# Nanobody mutations against a Methanomicrobiales nucleotidyltransferase

Target, a nucleotidyltransferase from Methanomicrobiales (possibly one domain of it): MVGPRTVQEHKRRLESELQVFVDHWSRDPSIKKIILFGSVARGDVHRSSDLDLIIIQETDKKFLSRLEPFYRDARIAMDILVYTPEEFAAMMEGVFLKNALRDGVVIYEAGTGKRRKQMAETSGA

Starting nanobody, numbered sequentially along the chain: DVQLVESGGGLVQAGGSLGLSCAASGTISRINFMGWYRQAPGKQREMVATSSRSGFTPYADSAKGRFTISRDNAKNTVYLQMNSLKPEDTAVYYCNYLRLRAGYGVEDYWGQGTQVTVSS

The predicted pose of the binder on its target:
Amino acid sequence: MVGPRTVQEHKRRLESELQVFVDHWSRDPSIKKIILFGSVARGDVHRSSDLDLIIIQETDKKFLSRLEPFYRDARIAMDILVYTPEEFAAMMEGVFLKNALRDGVVIYEAGTGKRRKQMAETSGA
Amino acid sequence: DVQLVESGGGLVQAGGSLGLSCAASGTISRINFMGWYRQAPGKQREMVATSSRSGFTPYADSAKGRFTISRDNAKNTVYLQMNSLKPEDTAVYYCNYLRLRAGYGVEDYWGQGTQVTVSS
Repeated sequence: MVGPRTVQEHKRRLESELQVFVDHWSRDPSIKKIILFGSVARGDVHRSSDLDLIIIQETDKKFLSRLEPFYRDARIAMDILVYTPEEFAAMMEGVFLKNALRDGVVIYEAGTGKRRKQMAETSGA
Repeated sequence: DVQLVESGGGLVQAGGSLGLSCAASGTISRINFMGWYRQAPGKQREMVATSSRSGFTPYADSAKGRFTISRDNAKNTVYLQMNSLKPEDTAVYYCNYLRLRAGYGVEDYWGQGTQVTVSS
């Protein structure tokens, strides 16, 4: 399989695969929010860029046990962290989440009727 | 092939401190989580702390405030500073590296363990 030939090809693929991922997981009622952060959220995409995601999920699984289903479903390189709503609320003012959320983009949120536009508006089609 | 080697374990009095380190013997790239687990005799292995590539460092409740994890991505090395040690911290401590691949697979790498014994 040949990797992306240009940064623009890679950006389009990241945006397309993110939409597929979000479309799949937004159907799971335990998923409350998905936040894109890092370089892709800033629009600063390179050929080696990954999708950095924070997922807010209602779950009684321990932190690392939450990750496998998301990575099994993913079609492209992702770095995924999964918080419960309680953990997210408790850690929002910590250095890590404060920095991640500064440039973060909420791309899915359950129960608001709101779905932010996917990265497609930045891809140019 | 990659092997993880722990060091820094030993015998220490309650209230004392130990620093653990773990290094890879080969080259591995893009380790999502570098962390520490422990297992006391007759108990299940439990996570003590882990450090994500993006900088998130969750701790077990029993470790919060006493233990500090750090990692050196250039050396593929993870450290655990353990302070205010208690007899219940006695266990074999295992280093764990997780690499997570899109589409399939968690790749676990485990060390052979280092004994920590805290005497009262």

All structures and outcomes here come from computation, not from laboratory measurement.

## 1. P58F

In the binder's CDR2, P58 rests against target F63. What does P58F do?

Predicted affinity is higher, and this design becomes the reference. F58 keeps the contact, while binder M47 gains one with target L64. An aromatic ring probably covers this hydrophobic surface more fully than proline.

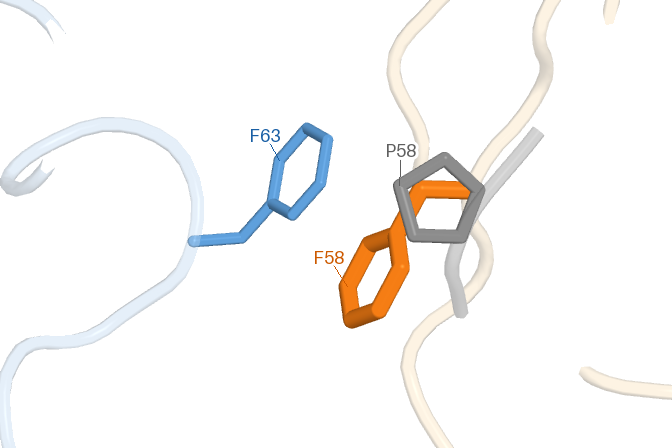
P58F beside target F63, with the old side chain gray, the new one orange and target residues blue. These views use one predicted model apiece and draw its polar contacts as dashes; the description keeps to bonds found in a majority of the models.

## 2. F56I

Binder F56, also in CDR2, lies among target F63, L81, Y83 and F96. How does F56I fare?

The mutation is computed to be unfavorable and is dropped. I56 touches target F37, L81 and F96. Binder F58 picks up target L81 and Y83, but binder F33 and M47 lose target L64. Isoleucine may be too small for this broad patch.

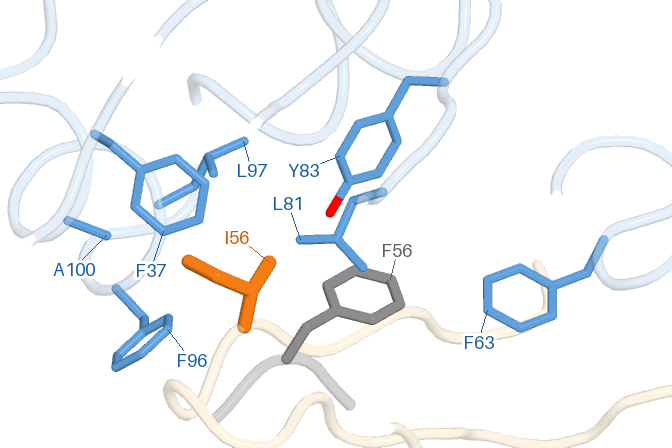
F56I among target F37, F63, L81, Y83 and F96.

## 3. F33L

In CDR1, F33 contacts target F63, L64, L67 and L81. What follows from F33L?

This step is computed to be favorable and sets the new reference. L33 only grazes those residues, and binder M47 and F56 lose contacts, but binder I31 now reaches target A77, M78 and D79. The smaller side chain may let the loop settle differently.

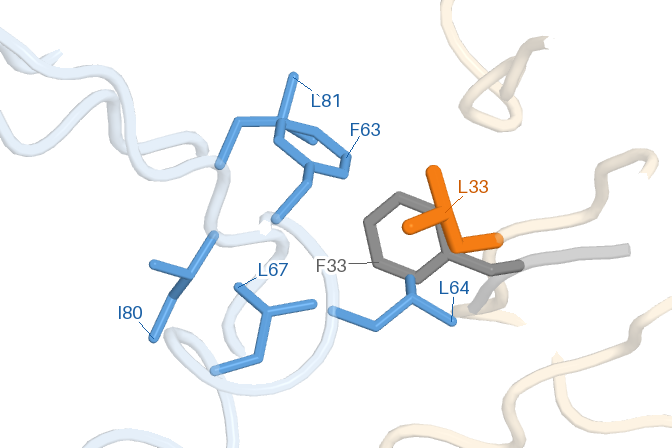
F33L facing target F63, L64, L67 and L81.

## 4. F58D

Binder F58 now touches target F63, Y83, E87 and M91. What happens with F58D?

Predicted affinity is far lower, so F58 stays. The variant cannot be placed reliably on the target. Aspartate plausibly sacrifices hydrophobic contact while bringing a negative charge near target E87.

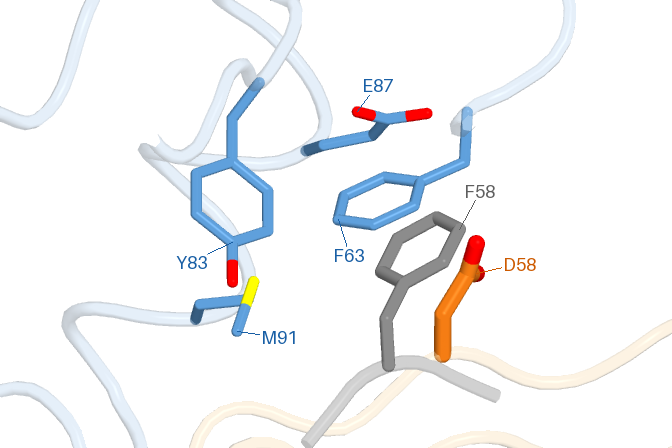
F58D with target F63, Y83, E87 and M91.

## 5. I31R

CDR1 residue I31 lies against target D50, A77, M78 and D79. How does I31R compare?

It is computed to be unfavorable and is not kept. R31 forms a salt bridge with target D50 but leaves M78. Binder R53 loses its bridges to target D50 and D79, and binder A102 loses target I76. The arginines may compete for the same acidic patch.

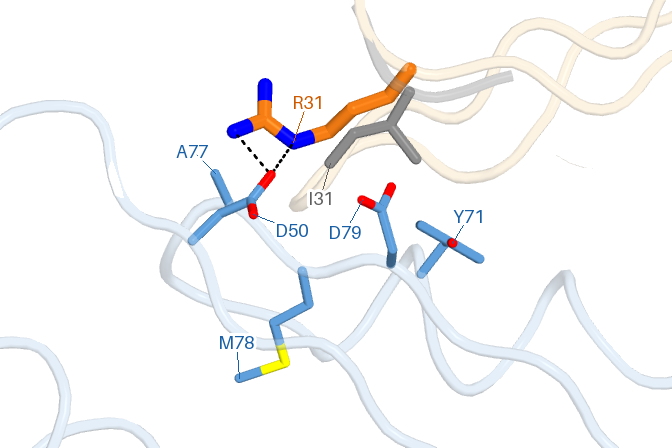
I31R near target D50, A77, M78 and D79.

## 6. L98I, A102V and G105R

In CDR3, L98 touches target L64, A102 meets target A74, R75 and I76, and G105 skims target E68, Y71 and R72. What do L98I, A102V and G105R do together?

Predicted affinity is lower, and the reference stands. I98 and V102 keep the same partners. R105 forms a salt bridge with target E68 but approaches the positive R72, and binder G103 loses its backbone hydrogen bond to target A74. Repulsion or a shifted loop could be responsible, though no mutation is isolated.

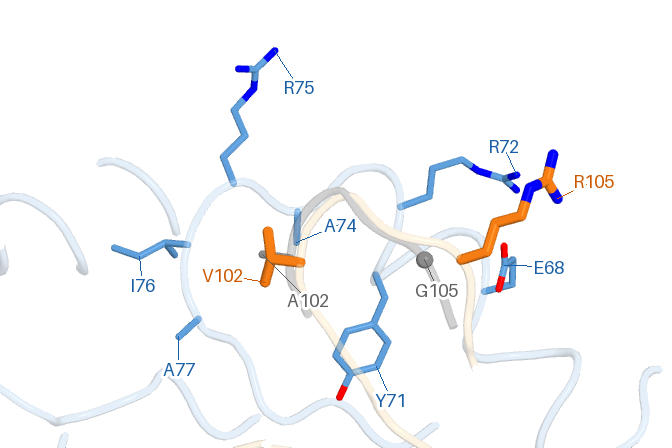
A102V and G105R alongside target E68, R72, A74, R75 and I76.

## 7. R30N, F58M and G105T

CDR1 residue R30 forms a salt bridge with target D50 and a hydrogen bond to the S48 backbone. Binder F58 and G105 sit as in steps 4 and 6. What comes of R30N, F58M and G105T?

The combination is computed to be strongly unfavorable and is discarded. N30 has no stable partner, M58 loses target M91, and binder F56 loses target F96, although T105 rests on target E68. Both polar and hydrophobic losses may contribute.

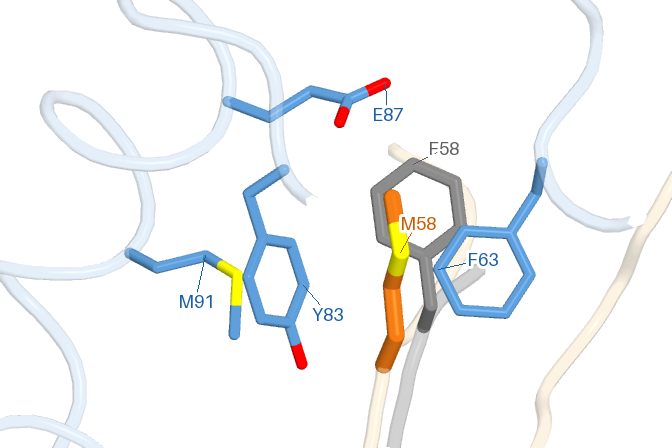
F58M beside target F63, Y83, E87 and M91.

## 8. L100I

CDR3 residue L100 leans on target Y71. What is the effect of L100I?

Predicted affinity is much lower, leaving the reference unchanged. I100 still meets Y71, but binder L98 loses target L64 and binder V106 loses target L67. Branching next to the backbone may push CDR3 out of position along this helix.

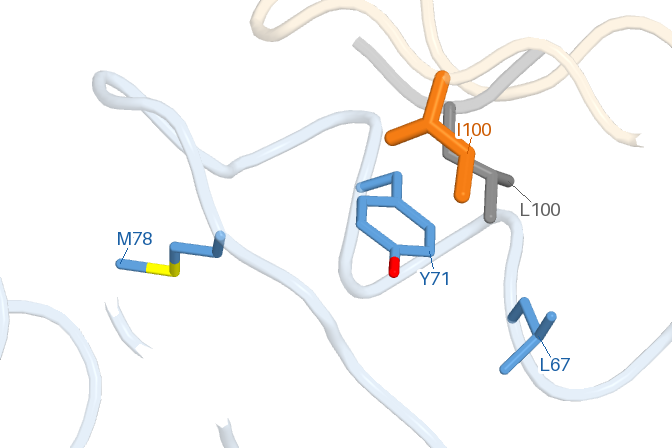
L100I near target L67, Y71 and M78.

## 9. S54V, G55Q and T57D

In CDR2, S54 lightly brushes target D79 and F96, G55 target F96, and T57 target Y83 and M91. How do S54V, G55Q and T57D fare?

Together they are computed to be highly unfavorable, and none is kept. The new residues make only faint contacts, and binder F56 loses target F96. The original residues may shape the turn that presents F56.

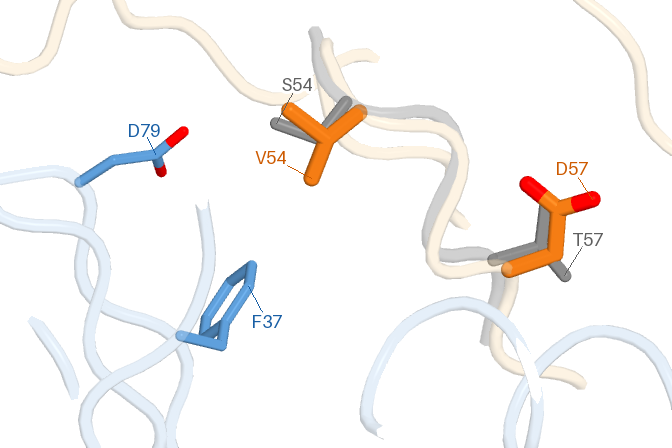
S54V and T57D with target F37 and D79.

## 10. R30Q, A102V and G103D

Binder R30 holds target S48 and D50, and binder A102 meets target A74, R75 and I76. Binder G103 makes backbone-to-backbone hydrogen bonds with target Y71 and A74. What results from R30Q, A102V and G103D?

Predicted affinity is far lower, and the reference holds. No dependable binding arrangement emerges, so the new contacts are unknown. Losing the salt bridge while disturbing the CDR3 tip is one possible cause.

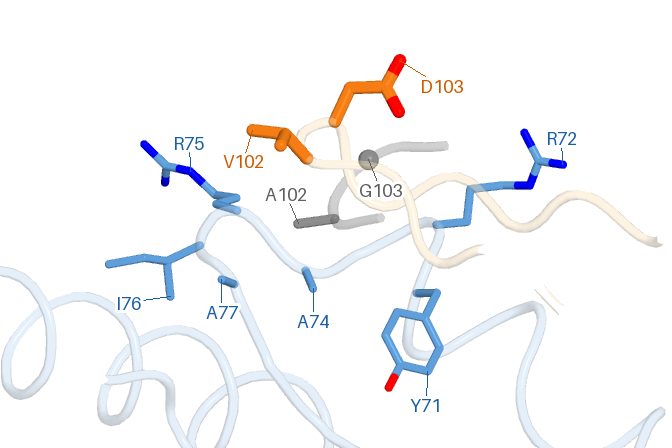
A102V and G103D, overlaid on the reference pose, near target Y71, A74, R75 and I76.

## 11. L33F, F58H and L100G

Binder L33 grazes target F63, L64, L67 and L81, binder F58 touches target F63, Y83, E87 and M91, and binder L100 meets target Y71. What do L33F, F58H and L100G bring?

The set is computed to be favorable and becomes the reference. F33 sits more firmly on the same patch, H58 keeps only target F63, and G100 scarcely reaches Y71. Binder N32 gains hydrogen bonds to target Y71 and D79, and binder T50 meets target L64, while binder I31 leaves target A77, M78 and D79. Removing the side chain at 100 may make room for N32, but no single mutation can be credited.

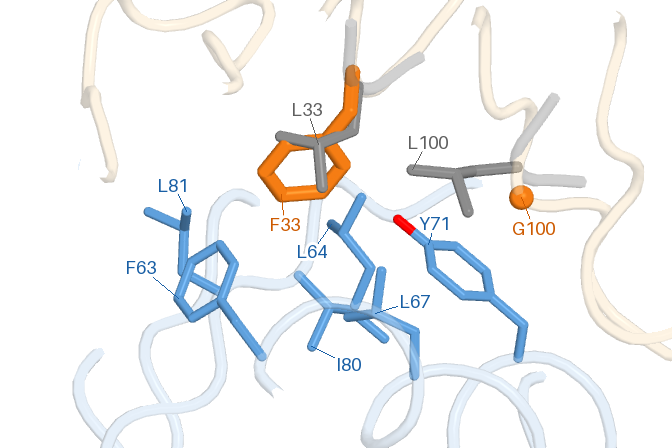
L33F and L100G facing target F63, L64, L67, Y71 and L81.

## 12. F33Y, G100A and R101K

Binder F33 occupies that hydrophobic patch, while G100 and R101 in CDR3 skim target Y71. What happens with F33Y, G100A and R101K?

Predicted affinity is lower, so the set is dropped. Y33 leaves target F63 and L81 and hydrogen bonds to Y71 and the I80 backbone. A100 rests on target Y71, and K101 remains peripheral. Binder I31 and S54 gain contacts with target D79, but S54 leaves target F37 and binder N32 loses its bonds to Y71 and D79. The new interactions apparently fail to repay those displaced.

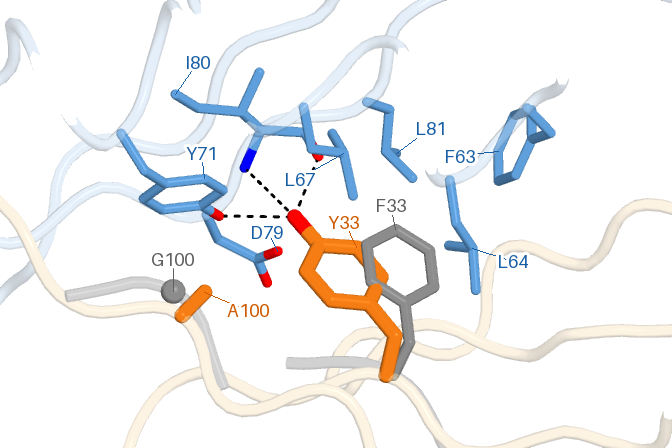
F33Y and G100A among target F63, Y71, D79, I80 and L81.

## 13. G103R

Binder G103 pairs its backbone with those of target Y71 and A74. What does G103R do?

Predicted affinity is essentially unchanged, and G103 stays. The backbone bonds survive, R103 lies against target R75, and binder M47 gains target F63. Repulsion from target R13 and R75 may cancel the added contact.

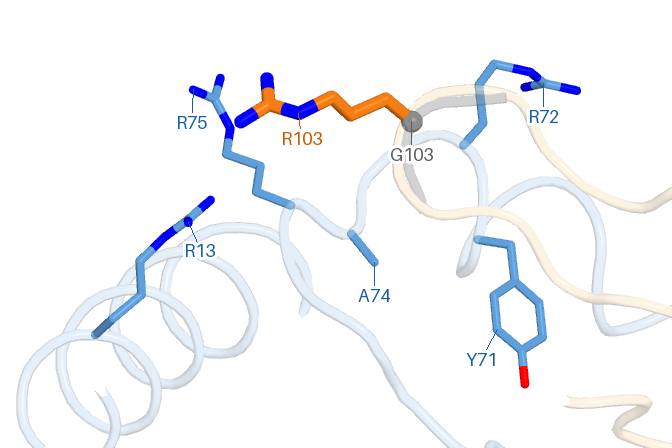
G103R near target R13, Y71, A74 and R75.

## 14. R53K

CDR2 residue R53 forms a salt bridge with target D79. How does R53K compare?

The swap is computed to be unfavorable, so R53 remains. K53 finds no lasting contact, and binder S54 loses target F37. Arginine's reach and broad guanidinium group seem to matter beyond its charge.

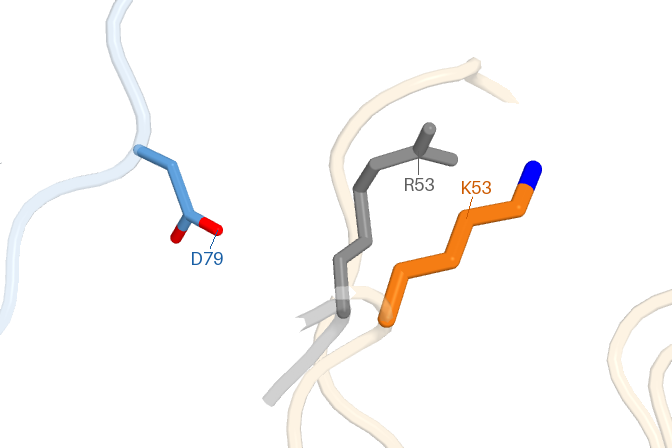
R53K beside target D79.

## 15. R101I

Binder R101 has only a glancing contact with target Y71. What follows from R101I?

The mutation is computed to be roughly neutral and is not carried forward. I101 is just as marginal, which suggests that this side chain contributes little to the interface.

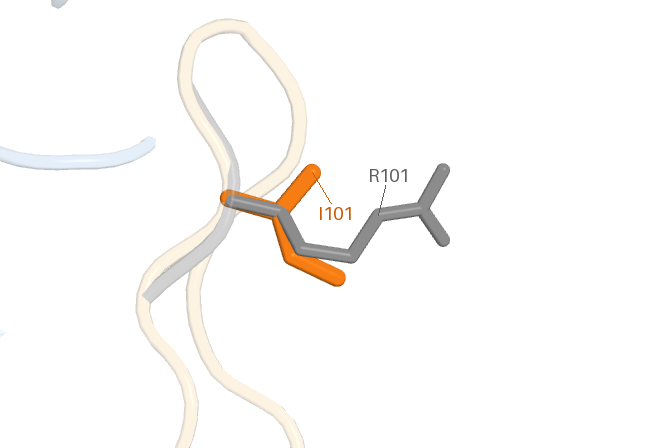
R101I, with no target residue close enough to be drawn.

## 16. R30Q, N32I and F56V

Binder R30 pairs with target D50, and binder N32 hydrogen bonds to target Y71, D79 and the M78 backbone. Binder F56 nestles among target F37, I54, L81, M91, F96, L97 and A100. What comes of R30Q, N32I and F56V?

Predicted affinity is lower, and the reference is retained. Q30 has no stable partner, I32 merely rests on target Y71, and V56 keeps only target L81 and F96. Binder R53 gains a bridge to target D50, while binder L98 loses target L67. Lost polar bonds and an underfilled pocket could each contribute.

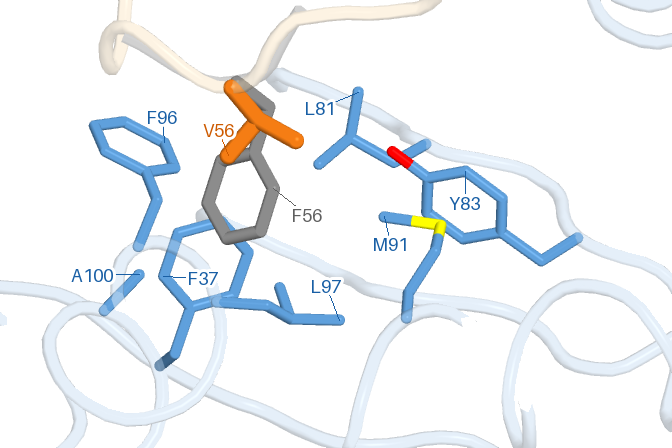
F56V among target F37, L81, M91, F96, L97 and A100.

## The resulting design

The best design is the one from step 11: DVQLVESGGGLVQAGGSLGLSCAASGTISRINFMGWYRQAPGKQREMVATSSRSGFTHYADSAKGRFTISRDNAKNTVYLQMNSLKPEDTAVYYCNYLRGRAGYGVEDYWGQGTQVTVSS

It differs from the start by P58H and L100G, since position 33 has returned to phenylalanine. Its predicted affinity is far higher than the starting design's, and its interface is modelled with confidence.

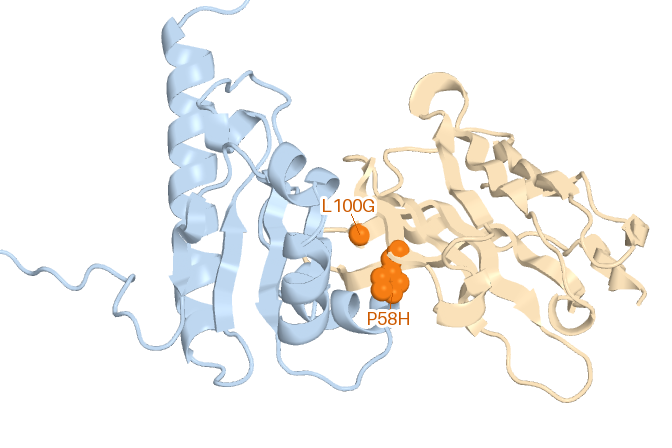
The final complex, with the target pale blue, the binder pale orange and side chains that differ from the start as orange spheres.

## What this target wants from a binder

The predictions favor a hydrophobic center. Binder F56 fills the pocket around target F37, L81 and F96, and designs with smaller branched residues there do worse. Binder F33 covers target F63, L64, L67 and L81, although leucine is preferred in an earlier background. At binder position 58, the favored designs place an aromatic ring, phenylalanine or histidine, against target F63.

Around that center, they favor well-placed polar groups: binder R30 against target D50, binder R53 against target D79, and binder N32 bonding to target Y71, M78 and D79. In CDR3, nonpolar L98 and V106 line the target helix from L64 to Y71, A102 meets target A74 and I76, and position 103 supplies backbone hydrogen bonds. The best design has glycine at 100, though that mutation is never tested alone, and position 101 appears tolerant.

The predictions argue against giving the binder aspartate at 58, isoleucine at 100, lysine at 53 or arginine at 31. With less certainty, because the mutations come in groups, they also disfavor tyrosine at 33, arginine at 105 and rebuilding the turn around F56.